# Fitting a minibinder to a LuxR-family protein

How can a small helical protein cover a surface made of both strands and helices? It must match exposed nonpolar side chains while accommodating the charges and backbone groups among them. Our target is a LuxR-family regulatory protein from Niabella, possibly just one domain of it.

Target sequence: MQTQSQWKVERLSEECILRVTMDISVDDIAALLVNDKSKIDLAKEMIRVRQPLFDALSVREKEILRLVIQPLSNKQVAGALNIALDTVKTHRKNLMRKLSCRSLKELMEYRVFYDG

The starting binder has 78 residues: QMTMLLKLARVLYKINRMERLAAEMNAEIRSGRVSIDDGHDFLSRELARLRETVPQFSADAAEFRRLRAAGLVSPDDQ

Co-folded model of the target and the binder:
């Protein structure tokens, strides 16, 4: 990748084809890839699996998850949504099941899906 | 450190998805199911959305480089 960033969609008139061009800094990628190929491969597989699970959540489920992974306590979530504490505990269990999470730490890794 | 790797992996996933969207859209245009103008608009919007993540990704990568240079992150960097 060169120093100039080009992000565009072009029409190739001869074939009625669209070309997508993206320039990404090699240094930015290399800084994160150099450490351990097995760890980056694991992270890529985790994203591949988790992205569809996150996308399948309803708008309401994503709202609840966003609060849970701040993190807020079950009581704080219950207060923010004006629902019973037991209802929050049920939502949390359902989210962990739907997202294949075994701990709050794993659930908090879903933060990466909220900022784009 | 896992969070940073997940952020990188997500950007790489989005790049791969963009490649798939472009290939699928070009197939739709060649078949006549989608106009080239509509395909251009769709891919341009998706590309702009992806581009919006680049400044944060670059900032995260720079922070990671800074922490590694200072010896504050995992020794698994070999």
């Amino acid at each position: 990748m060169q120093t100039q960033s080009q992000w565009k969609v072009e029409r190739l008139s001869e074939e009625c084809i669209l070309r997508v061009t993206m320039d990404i800094s090699v240094d930015d990628i290399a800084a994160l890839l150099v450490n351990d190929k097995s760890k980056i491969d694991l992270a890529k597989e985790m994203i591949r699996v988790r992205q569809p699970l996150f996308d399948a959540l309803s708008v309401r489920e994503k709202e609840i998850l966003r609060l849970v992974i701040q993190p807020l306590s079950n009581k704080q979530v219950a207060g923010a949504l004006n629902i019973a504490l037991d209802t929050v505990k049920t939502h949390r269990k359902n989210l962990m099941r739907k997202l294949s999470c075994r701990s709050l730490k794993e659930l908090m890794e879903y933060r990466v899906f909220y900022d784009g | 450190q896992m969070t940073m790797l997940l952020k990188l992996a997500r950007v790489l996933y989005k790049i791969n998805r963009m490649e798939r969207l472009a290939a699928e859209m070009n197939a739709e245009i060649r078949s006549g199911r989608v106009s080239i103008d509509d395909g251009h608009d769709f891919l341009s919007r998706e590309l702009a959305r992806l581009r919006e993540t680049v400044p944060q990704f670059s900032a995260d990568a720079a922070e990671f480089r800074r922490l590694r240079a200072a010896g504050l992150v995992s020794p698994d960097d070999q």

Nothing here has been made or tested; all structures and binding effects are predicted. Each mutant carries several replacements in the binder and is compared with the template, the best design so far. Only an improved mutant becomes the next template.

## The two binder helices

Q: Do alanine 9 to leucine, arginine 10 to phenylalanine, arginine 65 to lysine and arginine 68 to tyrosine reduce affinity?

A: Yes, predicted affinity decreases. In the template, Ala9 rests against target Ala43 and Ile47, and Arg65 forms a salt bridge with target Asp28. Leucine may crowd the first site, but the mutant has no reliable pose to inspect.

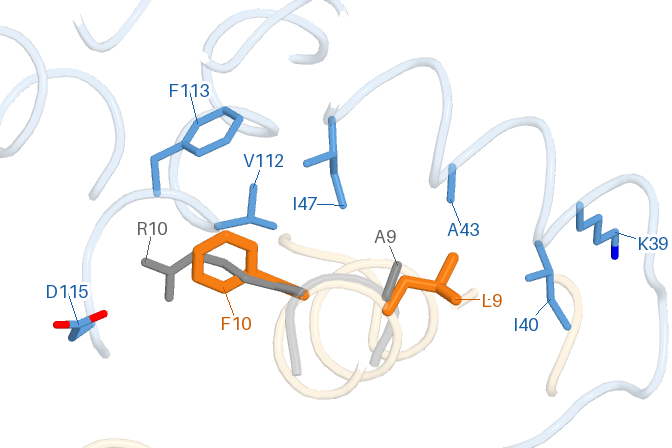
Arginine 10 to phenylalanine and alanine 9 to leucine near target Ala43, Ile47 and Val112, with old side chains gray, new ones orange and target residues blue. Only one of the repeated predictions is pictured each time, with dashes for its possible hydrogen bonds; only those that persist from model to model count as bonds in the text.

Q: What happens with phenylalanine 64 to asparagine, aspartate 76 to glutamate and glutamine 78 to glutamate?

A: Predicted affinity holds about steady, so the template stays. Binder position 64 loses its contact with target Ala31, which appears dispensable. The two loop positions make no lasting contact before or after.

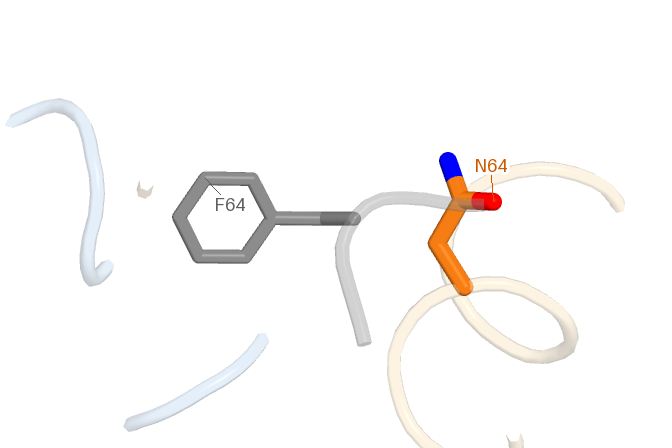
Phenylalanine 64 to asparagine, with the old binder laid onto the new pose and no target residue near enough to draw.

Q: Leucine 5 to serine, isoleucine 15 to valine, asparagine 26 to alanine and isoleucine 29 to valine: tighter, looser or the same?

A: Looser, by prediction, and the placement is uncertain. Every replacement shortens a contacting side chain. Serine offers target Lys39 and Ala43 less nonpolar surface, and alanine cannot reproduce the side-chain hydrogen bond from binder Asn26 to the backbone of target Leu18.

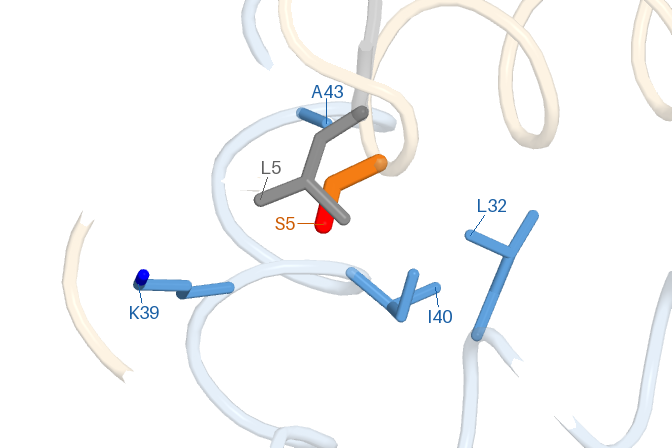
Leucine 5 to serine near target Lys39 and Ala43.

Q: Should I prioritize arginine 10 to glutamate, leucine 12 to asparagine and isoleucine 29 to leucine?

A: No, predicted binding falls, with no dependable pose. Binder Arg10 lies against target Val112, and Ile29 against target Cys16 and Leu18, so either fit may suffer. Binder Leu12 has no steady target contact, though asparagine could weaken its helix.

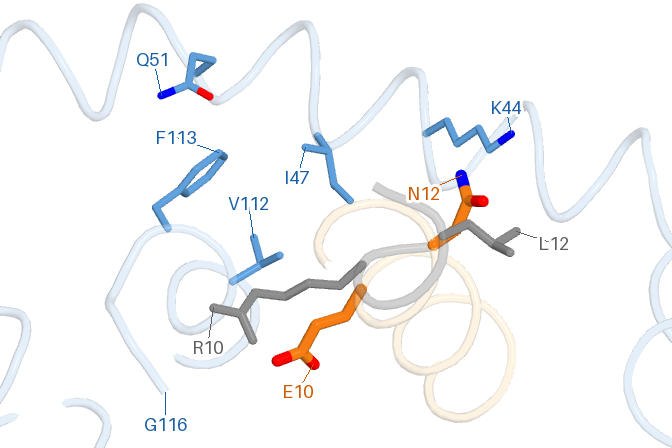
Arginine 10 to glutamate and leucine 12 to asparagine near target Ile47 and Val112.

## The target's strands

Q: Do methionine 4 to serine, asparagine 26 to glutamate and leucine 47 to aspartate improve recognition?

A: No, predicted recognition worsens and the arrangement is unresolved. Binder Leu47 sits among target Trp7, Lys8, Val20 and Met22, a largely nonpolar setting where burying aspartate is probably costly. The other replacements put Met4's contact with target Leu32 and Asn26's hydrogen bond at risk.

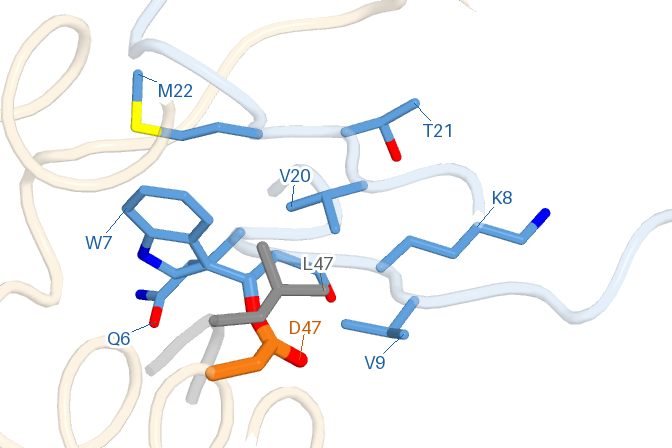
Leucine 47 to aspartate near target Trp7, Val20 and Met22.

Q: Do methionine 18 to alanine, asparagine 26 to methionine, histidine 40 to valine and threonine 53 to serine reduce affinity?

A: Yes, affinity is predicted to drop, and no clear pose emerges. Binder Asn26 and His40 hydrogen-bond to the target backbone at Leu18 and Val9, which their nonpolar successors cannot do. Alanine 18 would also cover less of target Val20 and Met22.

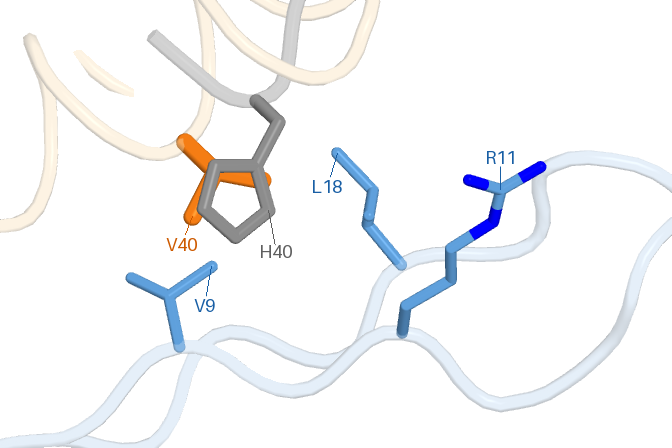
Histidine 40 to valine near target Val9, Arg11 and Leu18.

Q: What happens with arginine 51 to phenylalanine and aspartate 77 to tyrosine?

A: Predicted affinity falls. Binder Arg51 lies against target Trp7, while Asp77 has no lasting partner. Phenylalanine seems a reasonable neighbor for tryptophan, and without a trustworthy pose the contacts do not explain the loss.

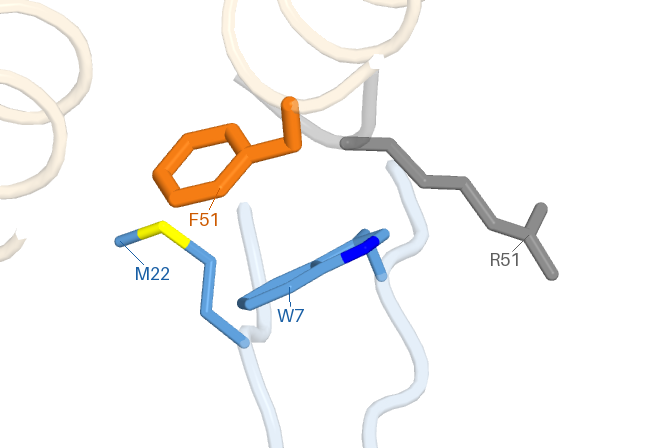
Arginine 51 to phenylalanine near target Trp7 and Met22.

Q: Glutamine 1 to valine, leucine 47 to tyrosine and phenylalanine 57 to histidine: tighter, looser or the same?

A: Looser in the model, which cannot place this mutant securely. Tyrosine may not fit the space that binder Leu47 fills on the strands. Histidine also brings polarity to where binder Phe57 meets target Ile29 and Leu32.

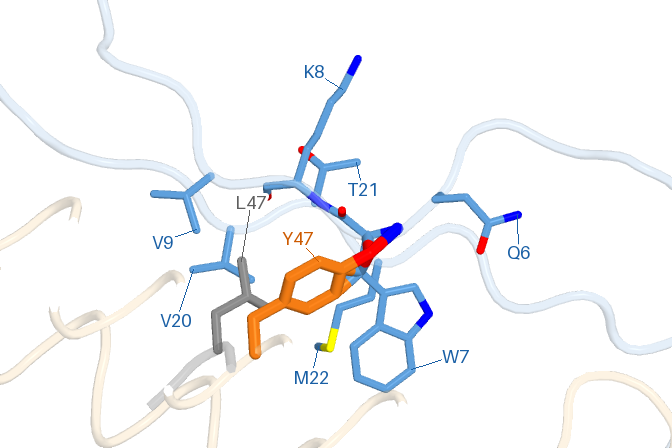
Leucine 47 to tyrosine near target Trp7, Val20 and Met22.

## The target's helices and their surroundings

Q: Should I prioritize leucine 6 to valine, alanine 9 to tryptophan and alanine 61 to methionine?

A: No, computed binding falls and the pose is doubtful. Both binder alanines lie against target helices, Ala9 at Ala43 and Ala61 at Asp28, so long side chains could push the proteins apart. Valine 6 may also fall short of target Met46.

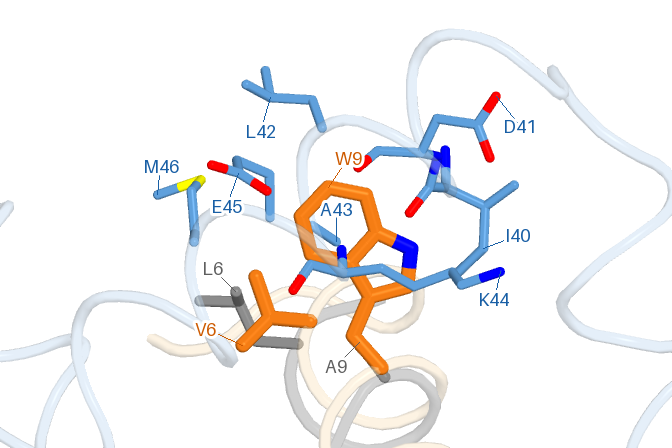
Alanine 9 to tryptophan and leucine 6 to valine, laid onto the template's pose near target Ala43 and Met46.

Q: Do arginine 65 to asparagine and glutamine 78 to leucine improve recognition?

A: Yes, predicted recognition improves, and this mutant becomes the template. Binder position 65 gives up its salt bridge to target Asp28 and its hydrogen bond to the Asp27 backbone, bonding instead to the backbone of target Asp28 and Leu32. Binder Leu78 gives a previously unengaged tail contacts with target Leu32 and Lys39. Either change could explain the gain.

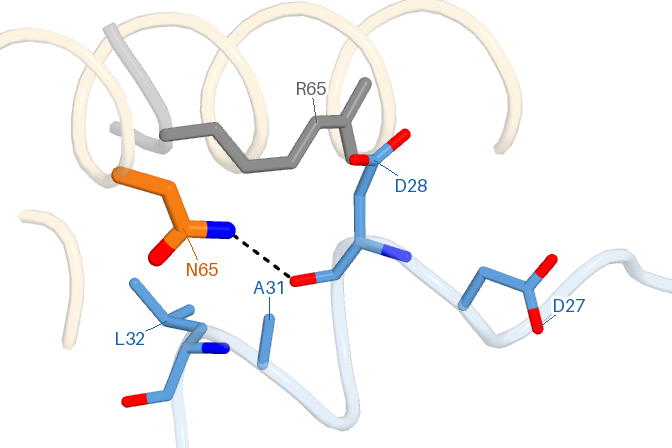
Arginine 65 to asparagine near target Asp28, Ala31 and Leu32.

Q: Do methionine 2 to glutamine, alanine 9 to isoleucine, isoleucine 15 to tyrosine and alanine 22 to tryptophan reduce affinity?

A: Yes, predicted affinity drops sharply, leaving no credible pose. Binder Ile15 only grazes target Met22 and Ile24, and Ala22 grazes target Val20, but light contact need not mean room for a ring. Isoleucine 9 may add crowding at target Ala43.

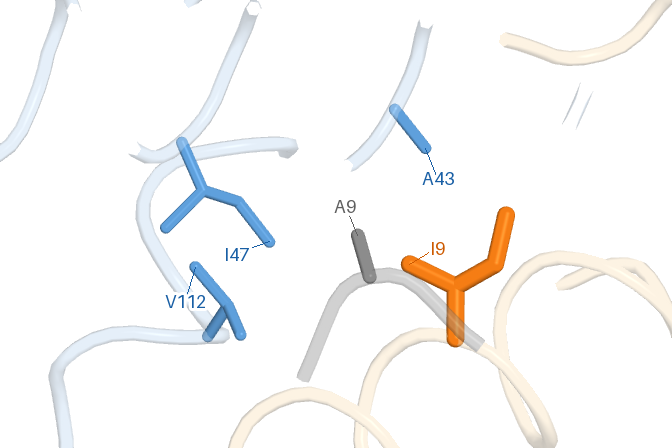
Alanine 9 to isoleucine near target Ala43, Ile47 and Val112.

Q: What happens with leucine 43 to arginine, alanine 61 to arginine and arginine 68 to glutamate?

A: Predicted affinity falls steeply, and the binder's position is unsettled. Charges replace binder Leu43, against target Val9 and Leu18, and Ala61, against target Asp28 and Leu32, possibly at a cost in both space and hydration. Glutamate also cannot donate Arg68's hydrogen bonds to the backbone of target Ala31 and Leu32.

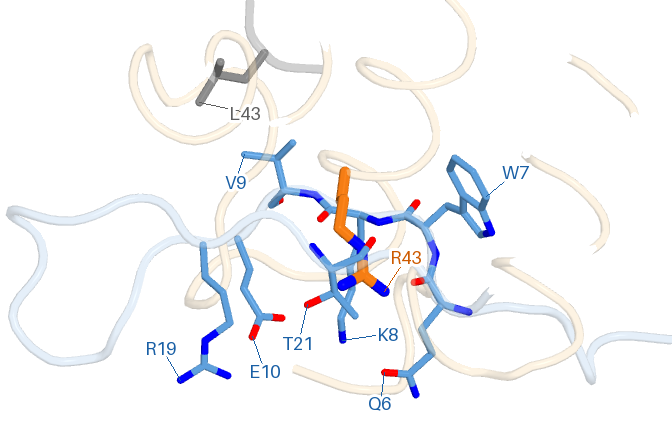
Leucine 43 to arginine, laid onto the template's pose near target Trp7 and Val9.

## Nonpolar patches and the rim

Q: Leucine 5 to phenylalanine, isoleucine 36 to leucine and arginine 51 to histidine: tighter, looser or the same?

A: Tighter, by prediction, and all three carry forward. Binder Phe5 keeps target Leu42 and Ala43 but loses Met46. Binder Leu36 still meets target Arg11 and Leu18, His51 still meets target Trp7, and His40 gains target Arg11. Better shape matching is possible, but such similar contacts do not explain the gain.

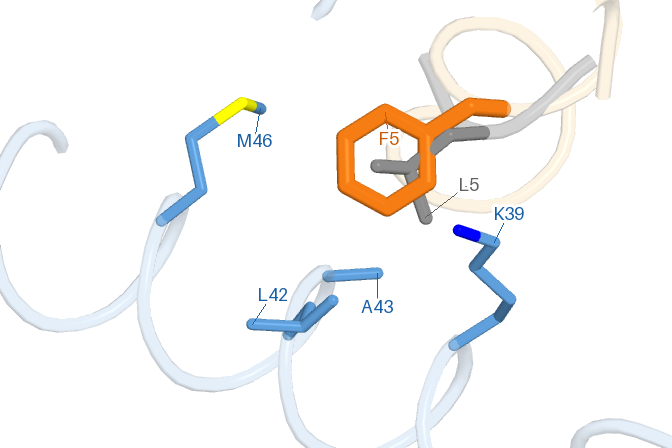
Leucine 5 to phenylalanine near target Leu42, Ala43 and Met46.

Q: Should I prioritize methionine 4 to isoleucine, leucine 6 to phenylalanine, tyrosine 13 to arginine and leucine 47 to methionine?

A: No, predicted binding is far weaker, with no well-defined complex. Arginine removes the ring that binder Tyr13 lays against target Ile47, Gln51 and Phe113. The other replacements stay nonpolar but reshape established contacts, so any could contribute.

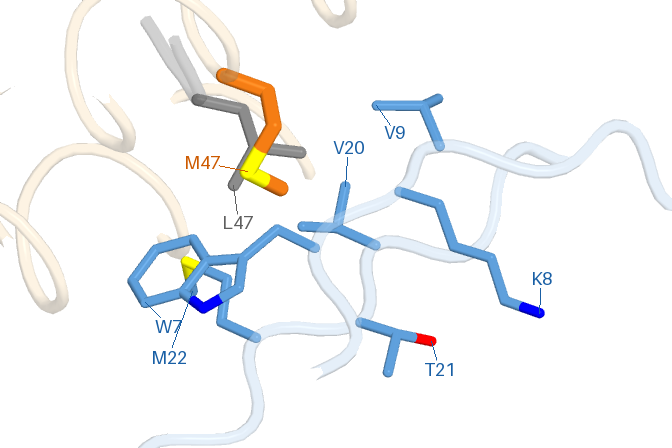
Leucine 47 to methionine near target Trp7, Val20 and Met22.

Q: Do alanine 9 to valine, serine 58 to lysine, arginine 68 to tyrosine and proline 75 to glutamate improve recognition?

A: Yes, predicted recognition improves, giving a new template. Binder Val9 keeps target Ala43 and Ile47 and adds Met46 and Val112, suggesting room for modest growth. Binder Lys58 turns a glancing contact into a salt bridge with target Asp28, and Tyr68 trades backbone hydrogen bonds for contact with target Val34. The set gains even though binder Glu75 sits near the like-charged target Asp36.

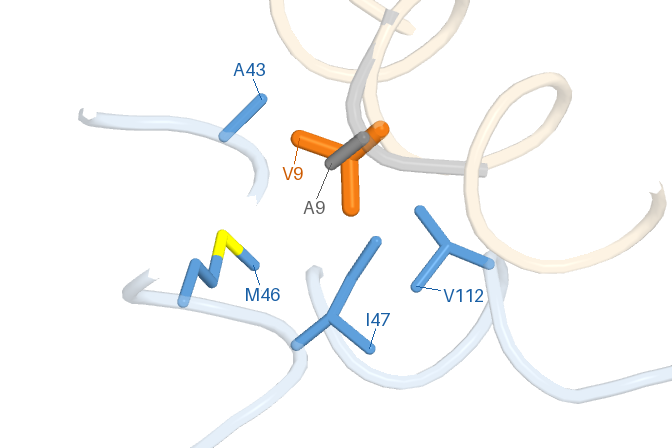
Alanine 9 to valine near target Ala43, Met46, Ile47 and Val112.

Q: Do methionine 18 to isoleucine, isoleucine 29 to valine and glutamate 75 to methionine reduce affinity?

A: No, predicted affinity is about steady, and the template stays. Binder Met75 removes the like-charge pairing and touches target Asn35 and Lys39. However, binder Ile18 loses target Val20, and Val29 only brushes target Leu18, so the effects may cancel.

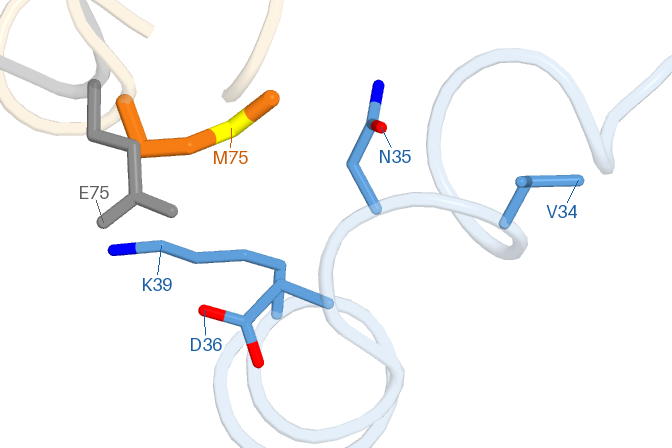
Glutamate 75 to methionine near target Asn35, Asp36 and Lys39.

Q: What happens with leucine 6 to isoleucine, arginine 20 to lysine, glycine 39 to proline and leucine 47 to arginine?

A: Predicted affinity falls sharply, and no convincing pose remains. Arginine 47 would bring positive charge to the nonpolar strand patch, beside target Lys8. Proline 39 could also distort the binder's second helix.

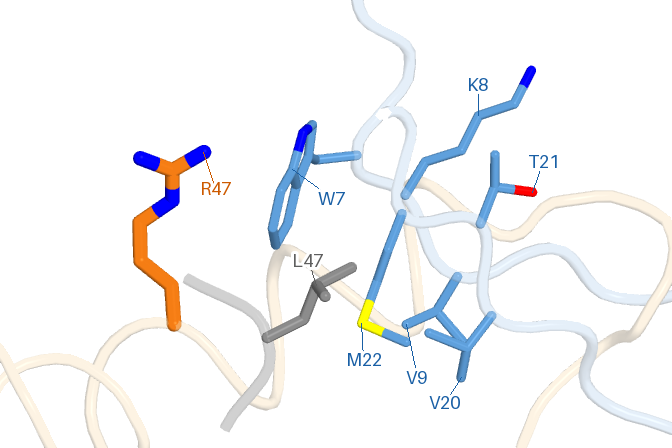
Leucine 47 to arginine, laid onto the template's pose near target Trp7, Lys8 and Val20.

## What this target wants

The best design is the template that introduces Val9 and Lys58, keeping the two earlier accepted sets. It is predicted to bind far better than the start, with a confidently modelled interface.

Final sequence: QMTMFLKLVRVLYKINRMERLAAEMNAEIRSGRVSLDDGHDFLSRELARLHETVPQFKADAAEFNRLYAAGLVSEDDL

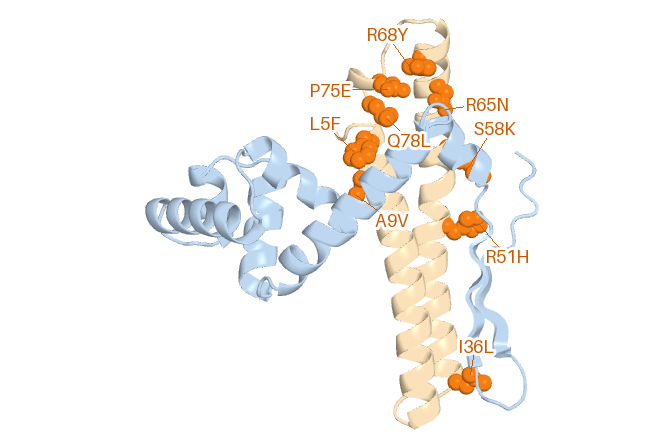
The final complex, with the target pale blue, the binder pale orange and side chains that differ from the start as orange spheres.

On the target's strands, the predictions favor nonpolar coverage of Trp7, Val9, Leu18, Val20 and Met22 by binder Met18, Leu43 and Leu47. They favor keeping binder Asn26 and His40 for backbone hydrogen bonds, and Asp37 opposite target Arg11.

On the target's helices, they favor binder Phe5, Leu6, a compact Val9 and an aromatic Tyr13 over the patch around target Ala43, Met46, Ile47 and Val112. Near target Asp28 and Leu32, they favor a positive Lys58, a small Ala61 and a hydrogen-bonding Asn65, with Tyr68 and Leu78 at the rim.

They argue against charges at binder positions 43 and 47, anything larger than valine at 9, and long side chains at 61. Every mutant that replaces Leu6, Asn26 or Leu47 fares worse. Because replacements always come in groups, these preferences are inferences about individual positions.